# An antibody Fv against a Streptomyces DUF6082 family protein

The starting design is an antibody Fv that sits across the helices and C-terminal tail of its target, a DUF6082 family protein from Streptomyces. None of these binders has been made or tested, and all structures and binding effects are predictions.

Target sequence: MSANPDLAKLWTPEDMDVEEYRQLLNANQLICTLSLRDRLGLVRDGQLPFFASVVMNSDVCRRYWARFGELRAQEAEGDERAEHFTDALNRAAHAHSHEPSDAA

Starting design: VH: QVQLQESGPGLVKPSETLSLTCTVSGGSIKDYDWSWIRQPPGKGLEWIGYIDSYGNTKYNPSLKSRVTISVDTAKNQFSLNLNSVTAADTAVYYCARGDWQRIRGFLYSAGIGVWGQGTPVTVSS VL: DIVMTQSPLSLPVTPGEPASMSCRSSQSLLRFNGRSYLDWYLQKPGQSPQLLIYLASNRASGVSDRFSGSGSGTNFTLKISRVEAEDVGVYYCMQDAYSPYTFGPGTKVDIK

Structure prediction before any mutation:
């Protein structure tokens, strides 16, 4: 992410401030890292729900998932492991997201 | 096909604790939110609370100091305890499961899709 | 707490005719994902509630396509395209966007 605020506006989606965009990129990296560890077999069967819950305890990660979770789920179609992963994150996001701070 | 069955006493004395158990059959208790809902005679529905698959609970603030919901995964059951009951707690009590539905690959929380038959509870001297 | 209101509270219907009822929330039920967390339930006489519609407009599994839900934010409508005698009961809307979950007071549907 660029440190120059004018240049950063060229890379951010419309209607999103630069700091929110930077936070969402960090959430993406965290979730992609967990996804890779899961696909490589480094996450034991009972651990995925726990790690998903830790990730989705973050407000930023829940905002990421609300914006990009459907796209990730569409990309996962037909891949059982990826579907299992996205389902676990989705359940965790739901479990953490019944407060006014999660409003549109 | 998952089925839910409430069990417990139908009559409870004022100031005592109402204890109900919901037995889940035909499916696992894991990965779902498990709710209690009640309906006073001739009145509408009131959500009491739920327990999620992580053991976290959410309670209606009107009942929060008196209510406890717990799960026993070994018995495939979840339970309701409501302390210090009064006549106002007379109702039919339902246990229920929050559902998931897949829409275009994405798994959405999709309302309360499975309900028990309901068990009437009367609070009376 | 989000207050849910429904109108009408009593809805006499004639079999074969369409019916419509509304639900309003005191706050927006729209979440970040673009979905409104508003559900519709039918409680037939002597029975447990059953889910009809979730996320404002999606029919639950096994629910007749005569039922349709619409609306977003704070205003929602349930329509029955052709009423049947088995549709008699009390229709509740419920929000599950925020804790505590809250139900509307119900619309009682009866045959004229």
């Amino acid at each position: 992410m660029s440190a120059n605020p004018d240049l950063a506006k060229l890379w951010t989606p419309e209607d999103m401030d630069v700091e929110e965009y930077r936070q969402l990129l960090n959430a993406n990296q965290l979730i992609c890292t967990l996804s890779l560890r899961d696909r490589l077999g480094l996450v034991r069967d009972g651990q995925l729900p726990f790690f998903a819950s830790v990730v989705m305890n973050s407000d930023v990660c829940r905002r990421y998932w609300a914006r990009f979770g459907e796209l990730r789920a569409q990309e996962a179609e037909g891949d059982e492991r990826a579907e299992h992963f996205t389902d676990a994150l989705n359940r965790a996001a739901h479990a953490h997201s019944h407060e006014p701070s999660d409003a549109a | 096909q998952v089925q839910l069955q409430e069990s417990g006493p139908g009559l409870v004395k004022p100031s005592e604790t109402l204890s109900l158990t919901c037995t889940v059959s035909g499916g696992s208790i894991k990965d779902y939110d498990w709710s209690w809902i009640r309906q006073p005679p001739g009145k509408g529905l009131e959500w009491i609370g739920y327990i999620d698959s992580y053991g976290n609970t959410k309670y209606n603030p009107s009942l929060k100091s008196r209510v406890t919901i717990s799960v026993d995964t070994a018995k495939n059951q979840f339970s309701l305890n409501l302390n210090s009951v009064t006549a106002a707690d007379t109702a039919v009590y339902y246990c229920a499961r929050g559902d998931w539905q897949r829409i275009r690959g994405f798994l959405y929380s999709a309302g309360i899709g499975v309900w028990g038959q309901g068990t009437p509870v009367t609070v009376s001297s | 707490d989000i207050v849910m209101t429904q109108s009408p509270l009593s809805l006499p219907v004639t079999p074969g005719e369409p019916a419509s009822m509304s639900c309003r929330s005191s706050q927006s039920l729209l979440r970040f994902n673009g979905r409104s967390y508003l559900d519709w339930y039918l409680q037939k006489p002597g029975q447990s509630p059953q889910l009809l519609i979730y996320l404002a407009s999606n029919r639950a599994s096994g629910v007749s396509d005569r039922f349709s839900g619409s609306g977003s934010g704070t205003n929602f409508t349930l329509k029955i395209s052709r009423v049947e005698a088995e549709d008699v009961g009390v229709y509740y809307c419920m929000q599950d966007a925020y804790s505590p979950y809250t139900f509307g007071p119900g619309t009682k549907v009866d045959i004229k």

Numbering runs sequentially along each chain and follows no antibody scheme. Binder residues carry the label VH or VL, and unlabelled residues belong to the target.

CDR-H3 lies along the helices. VH W100 rests against R91 and H94, VH R102 pairs with D87, and VH Y108 hydrogen-bonds to E70. CDR-L1 also reaches E70 and meets the tail through to A104, while CDR-L3 lies beside H98. Each design is compared with the reference, meaning the best design so far.

## The loops around H98 and E70

Against the target, VL Y101L makes for an essentially unchanged binder in the prediction. The CDR-L3 tyrosine both touches H98 and hydrogen-bonds to it. Leucine keeps only the packing, but VL D96 gains hydrogen bonds to H98, which may compensate. The starting design remains the reference.

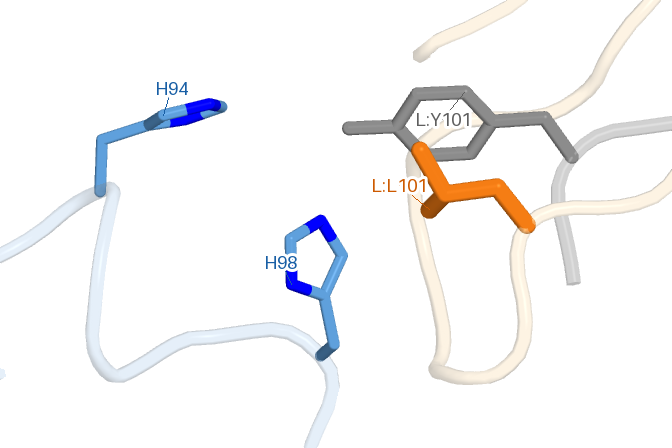
VL Y101L is shown with the old side chain in gray, the new one in orange, and target H94 and H98 in blue. Dashes in these pictures mark polar contacts in a single prediction; a bond that most other predictions lack is treated as absent in the text.

If VH D33G, VH Y108I and VL R31Q are made together, predicted binding is far poorer. The original residues hydrogen-bond to H94, E70 and the backbone of S97 and D102, respectively. The mutant cannot be placed reliably on the target, and the loss cannot be assigned to any one mutation.

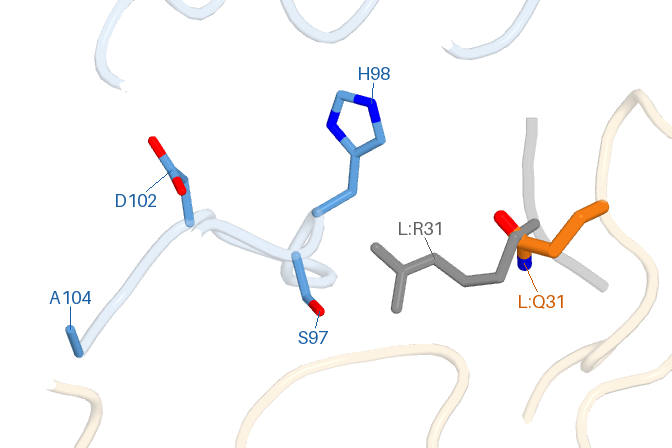
VL R31Q is shown with target S97, H98, D102 and A104.

For VH Y108K, the computed consequence is a large loss of binding. Lysine might seem a natural partner for E70, yet no dependable complex emerges. A flexible cation is probably a poor substitute for a rigid ring that presents a hydroxyl to the carboxylate.

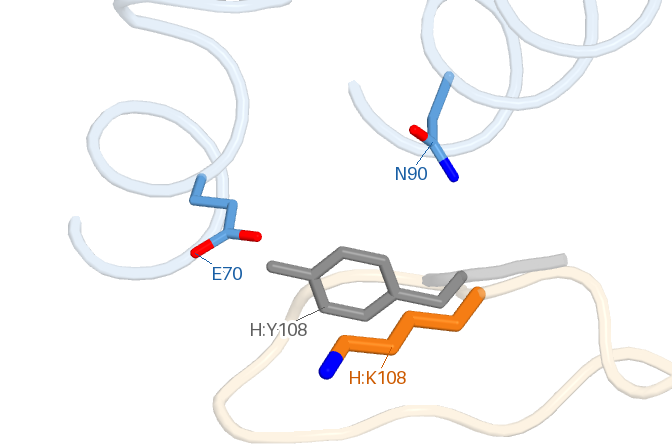
VH Y108K is shown near target E70 and N90.

Taken on its own, VL R35Y is predicted to disfavor binding. The CDR-L1 arginine forms a salt bridge with E70, and with tyrosine the binding mode becomes uncertain. This side of E70 seems to need the positive charge.

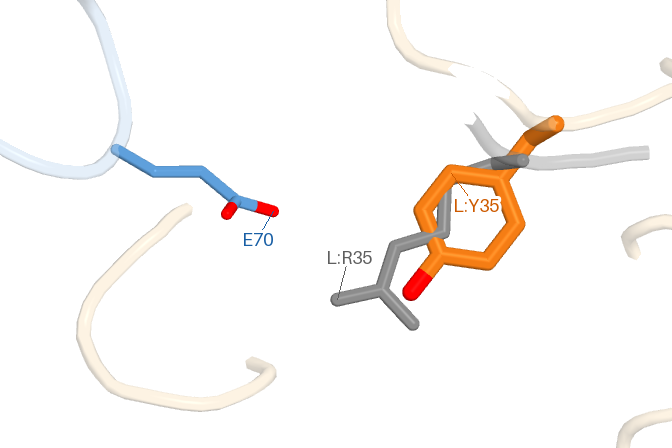
VL R35Y is shown beside target E70.

## The helix from D87 to A95

With VH D52N, binding is expected to increase, and this design becomes the reference. Both side chains only graze A95 from CDR-H2. Meanwhile VH Y54 loses contact with P49 and A92, and VL R31 loses its hydrogen bond to the S97 backbone. These contacts do not explain the gain.

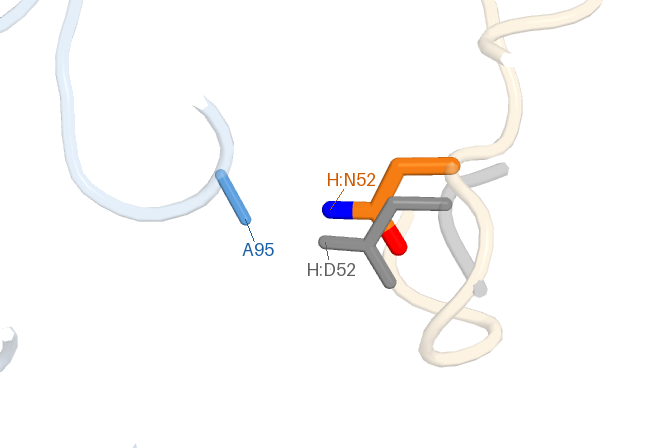
VH D52N is shown beside target A95.

VH W100F gives what is predicted to be a far worse binder. Tryptophan spans R91 and H94, whereas phenylalanine reaches only H94. Aromatic character alone seems insufficient, perhaps because covering neighboring helical turns takes the larger indole.

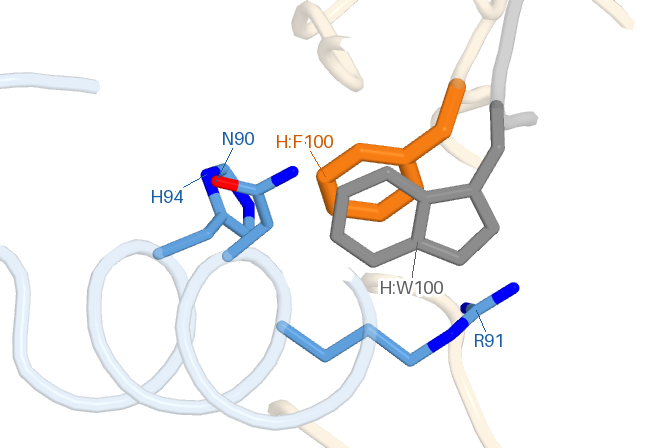
VH W100F is shown with target N90, R91 and H94.

VH L107S makes for a much weaker binder in the model. In the reference, this CDR-H3 leucine lies against D87 while its backbone hydrogen-bonds to N90. Serine has the same backbone groups but yields no reliable complex, which suggests that the nonpolar side chain helps seat the loop.

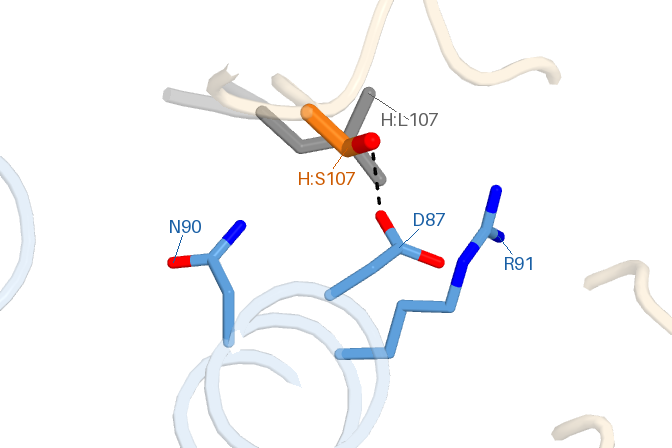
VH L107S is shown with target D87, N90 and R91.

## The tail and its neighboring helices

If VH D33E, VH F106A and VL F32L are made together, predicted binding is better, and all three are carried forward. VH E33 keeps the hydrogen bond to H94. VH A106 retains only E70 from the phenylalanine's broad patch of W65, G69, E70, A73 and N90, while VH R104 gains a salt bridge to E70. Where VL F32 touches A104 in the reference, leucine contacts R63, D102 and A103 and makes a main-chain hydrogen bond with D102. The new contacts may outweigh the lost aromatic surface, but no single mutation can be credited.

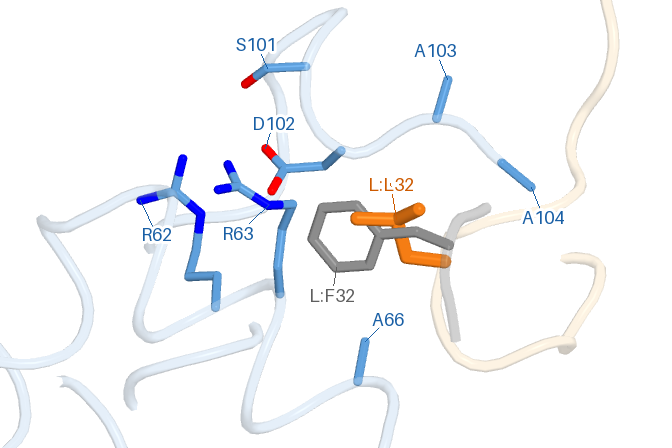
VL F32L is shown with target R63, A66 and the tail from S101 to A104.

When VL Y101L is tried on this reference, the computed consequence is a gain, and the mutation is kept. The tyrosine now only brushes H94 and H98, so it has no hydrogen bond to give up. Leucine also hardly meets H98, but VH K58 gains hydrogen bonds to H98 and the A95 backbone, and the VH D31 backbone gains one to R91. The benefit looks indirect, and it shows that a mutation's effect can depend on its background.

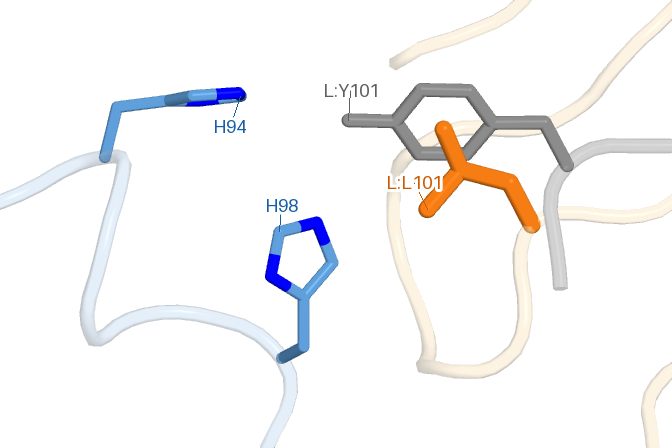
VL Y101L is shown near target H94 and H98.

On its own, VH L107H strongly disfavors predicted binding. Leucine fits against D87, N90 and R91. Histidine adds a hydrogen bond to D87 but loses R91, as does the packing of VH D31. As with serine, a polar group apparently cannot replace the leucine's fit.

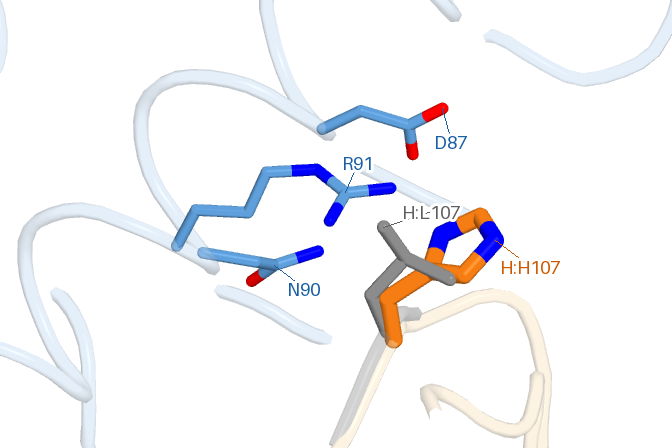
VH L107H is shown with target D87, N90 and R91.

With VL A97L, binding is expected to fall far below the reference. The CDR-L3 alanine scarcely touches S97 and H98. Leucine reaches A103, but VL L32 loses its packing and main-chain bond with D102, and VH K58 loses its bond to H98. Despite new contacts elsewhere, the added bulk probably disturbs the seating of the tail.

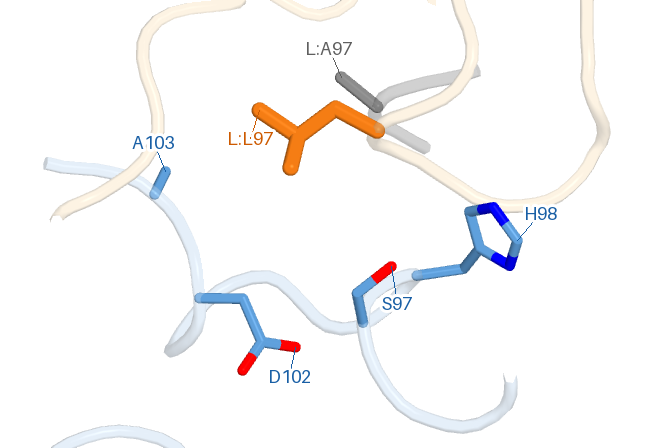
VL A97L is shown with target S97, H98, D102 and A103.

## The histidines H94 and H98

VH K58M is predicted to be a neutral change and is not kept. The CDR-H2 lysine hydrogen-bonds to H98 and the A95 backbone, whereas methionine simply rests against H98. Those bonds thus seem replaceable, a caution against crediting them for the earlier gain.

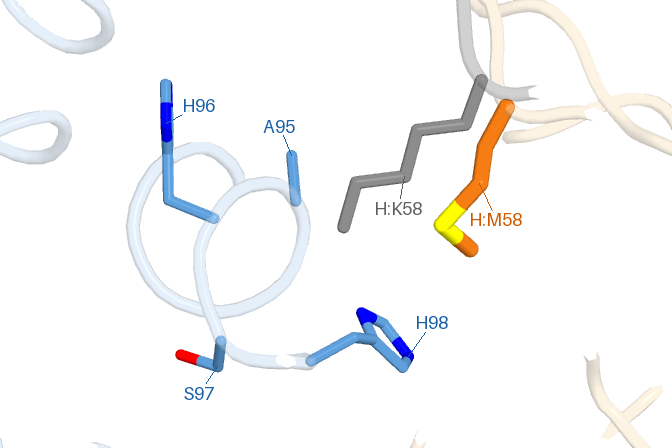
VH K58M is shown with target A95, H96, S97 and H98.

VL S99D makes for a comparable binder in the model, so the reference stands. Aspartate keeps the serine's contact with H98 and adds a hydrogen bond, while VH K58 loses its own bond to that histidine. One partner may simply replace another.

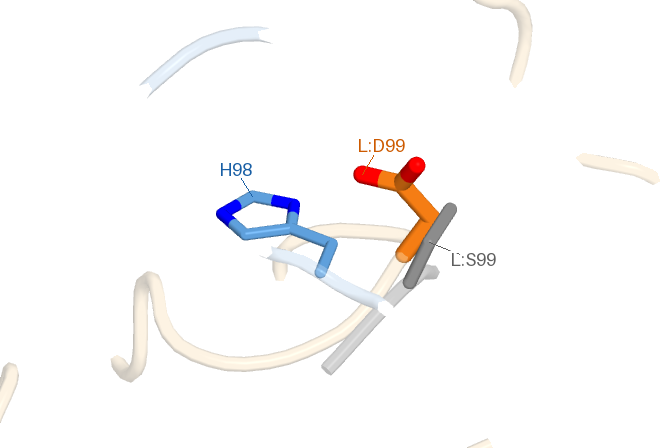
VL S99D is shown beside target H98.

If VH S109V is made, binding is expected to be similar, and the serine stays. Either side chain lies against H94, although with valine VL Y37 loses its contact there. This CDR-H3 position does not appear to need a hydroxyl.

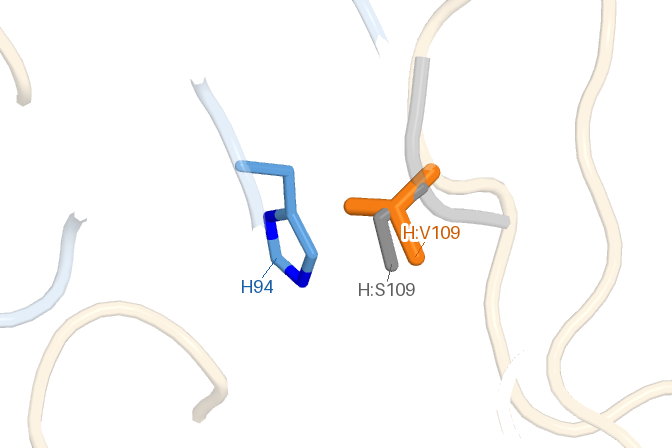
VH S109V is shown beside target H94.

## The acidic sites and the rim

For VH R102L, the computed consequence is a large loss of binding. The salt bridge to D87 disappears, and leucine only skims N90. VH D31 also lets go of R91. New hydrogen bonds from VH Y50 and VH N52 do not compensate, suggesting that the charge pair anchors this end of the interface.

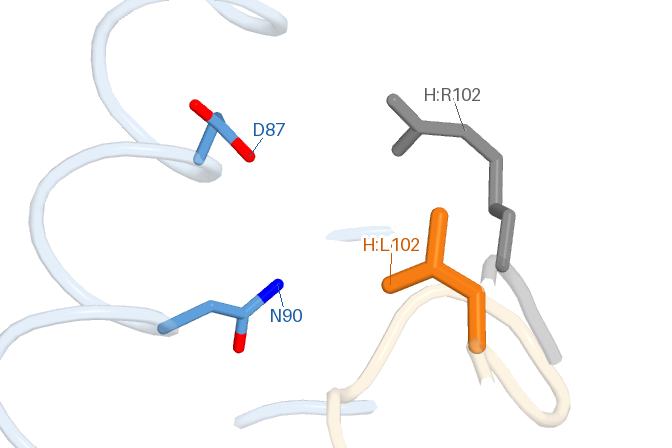
VH R102L is shown with target D87 and N90.

Taken together, VH Y108L, VL L32G and VL S99E are predicted to disfavor binding strongly. VH L108 cannot hydrogen-bond to E70 through its side chain, and the VH R104 salt bridge goes too. VL G32 gives up the leucine's hold on R63 and the tail, while VL E99 still touches H98. Losses at E70 and along the tail are both plausible causes, and this design cannot separate them.

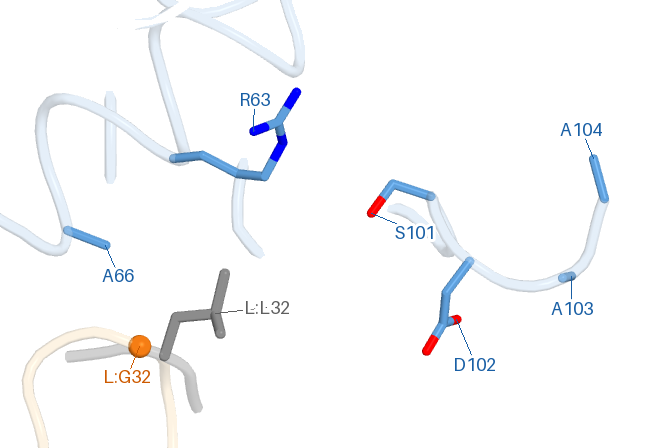
VL L32G is shown with target R63, A66 and the tail from S101 to A104.

With VH Y54I, VH I103P and VL S99R, binding is expected to stay level with the reference, which is retained. VH I54 preserves the tyrosine's contact with P49, and VH P103 gives up only a glancing approach to E70. VL R99 gains a hydrogen bond to H98 as VL D96 loses its bonds there, possibly another even exchange.

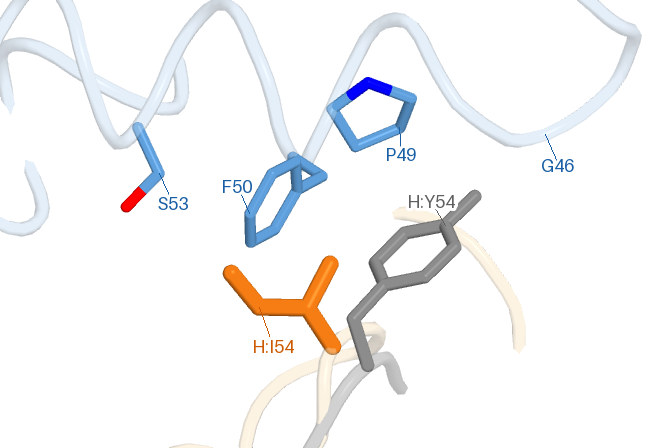
VH Y54I is shown with target G46, P49, F50 and S53.

## The interface as a whole

The best design carries VH D33E, VH D52N, VH F106A, VL F32L and VL Y101L. It is predicted to bind far better than the start, and its interface is modelled with confidence.

Final design: VH: QVQLQESGPGLVKPSETLSLTCTVSGGSIKDYEWSWIRQPPGKGLEWIGYINSYGNTKYNPSLKSRVTISVDTAKNQFSLNLNSVTAADTAVYYCARGDWQRIRGALYSAGIGVWGQGTPVTVSS VL: DIVMTQSPLSLPVTPGEPASMSCRSSQSLLRLNGRSYLDWYLQKPGQSPQLLIYLASNRASGVSDRFSGSGSGTNFTLKISRVEAEDVGVYYCMQDAYSPLTFGPGTKVDIK

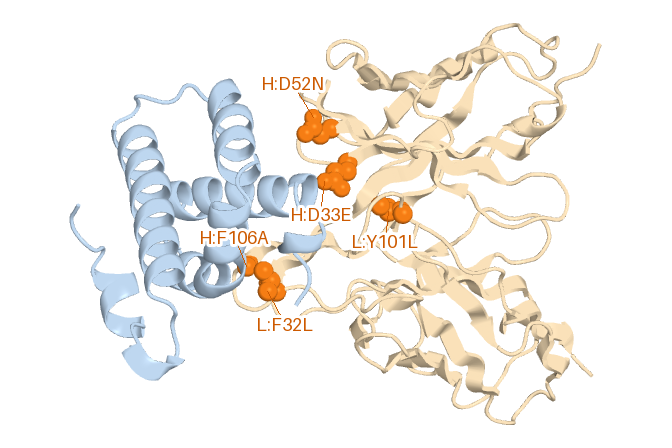
The final complex is shown with the target in pale blue, the binder in pale orange, and the side chains that differ from the start as orange spheres.

The predictions favor a CDR-H3 that holds the helix from D87 to H94 with a large aromatic at VH W100, a positive charge at VH R102 and an aliphatic side chain at VH L107. Around E70 they favor the phenol of VH Y108 and the charge of VL R35, joined in the best design by VH R104. Along the tail, they favor a small residue at VL A97 and a CDR-L1 that pairs with the target backbone, as VL L30 and VL L32 do.

The models also prefer asparagine to aspartate at VH 52 and, once the other retained mutations are present, leucine to tyrosine at VL 101. VH 58, VH 109 and VL 99 leave some room for variation, and swapping hydrogen-bond partners at H98 brings no predicted gain. The changes to avoid are shrinking VH W100, making VH L107 polar, replacing VH Y108, adding bulk at VL A97, and removing the arginines that pair with D87 and E70.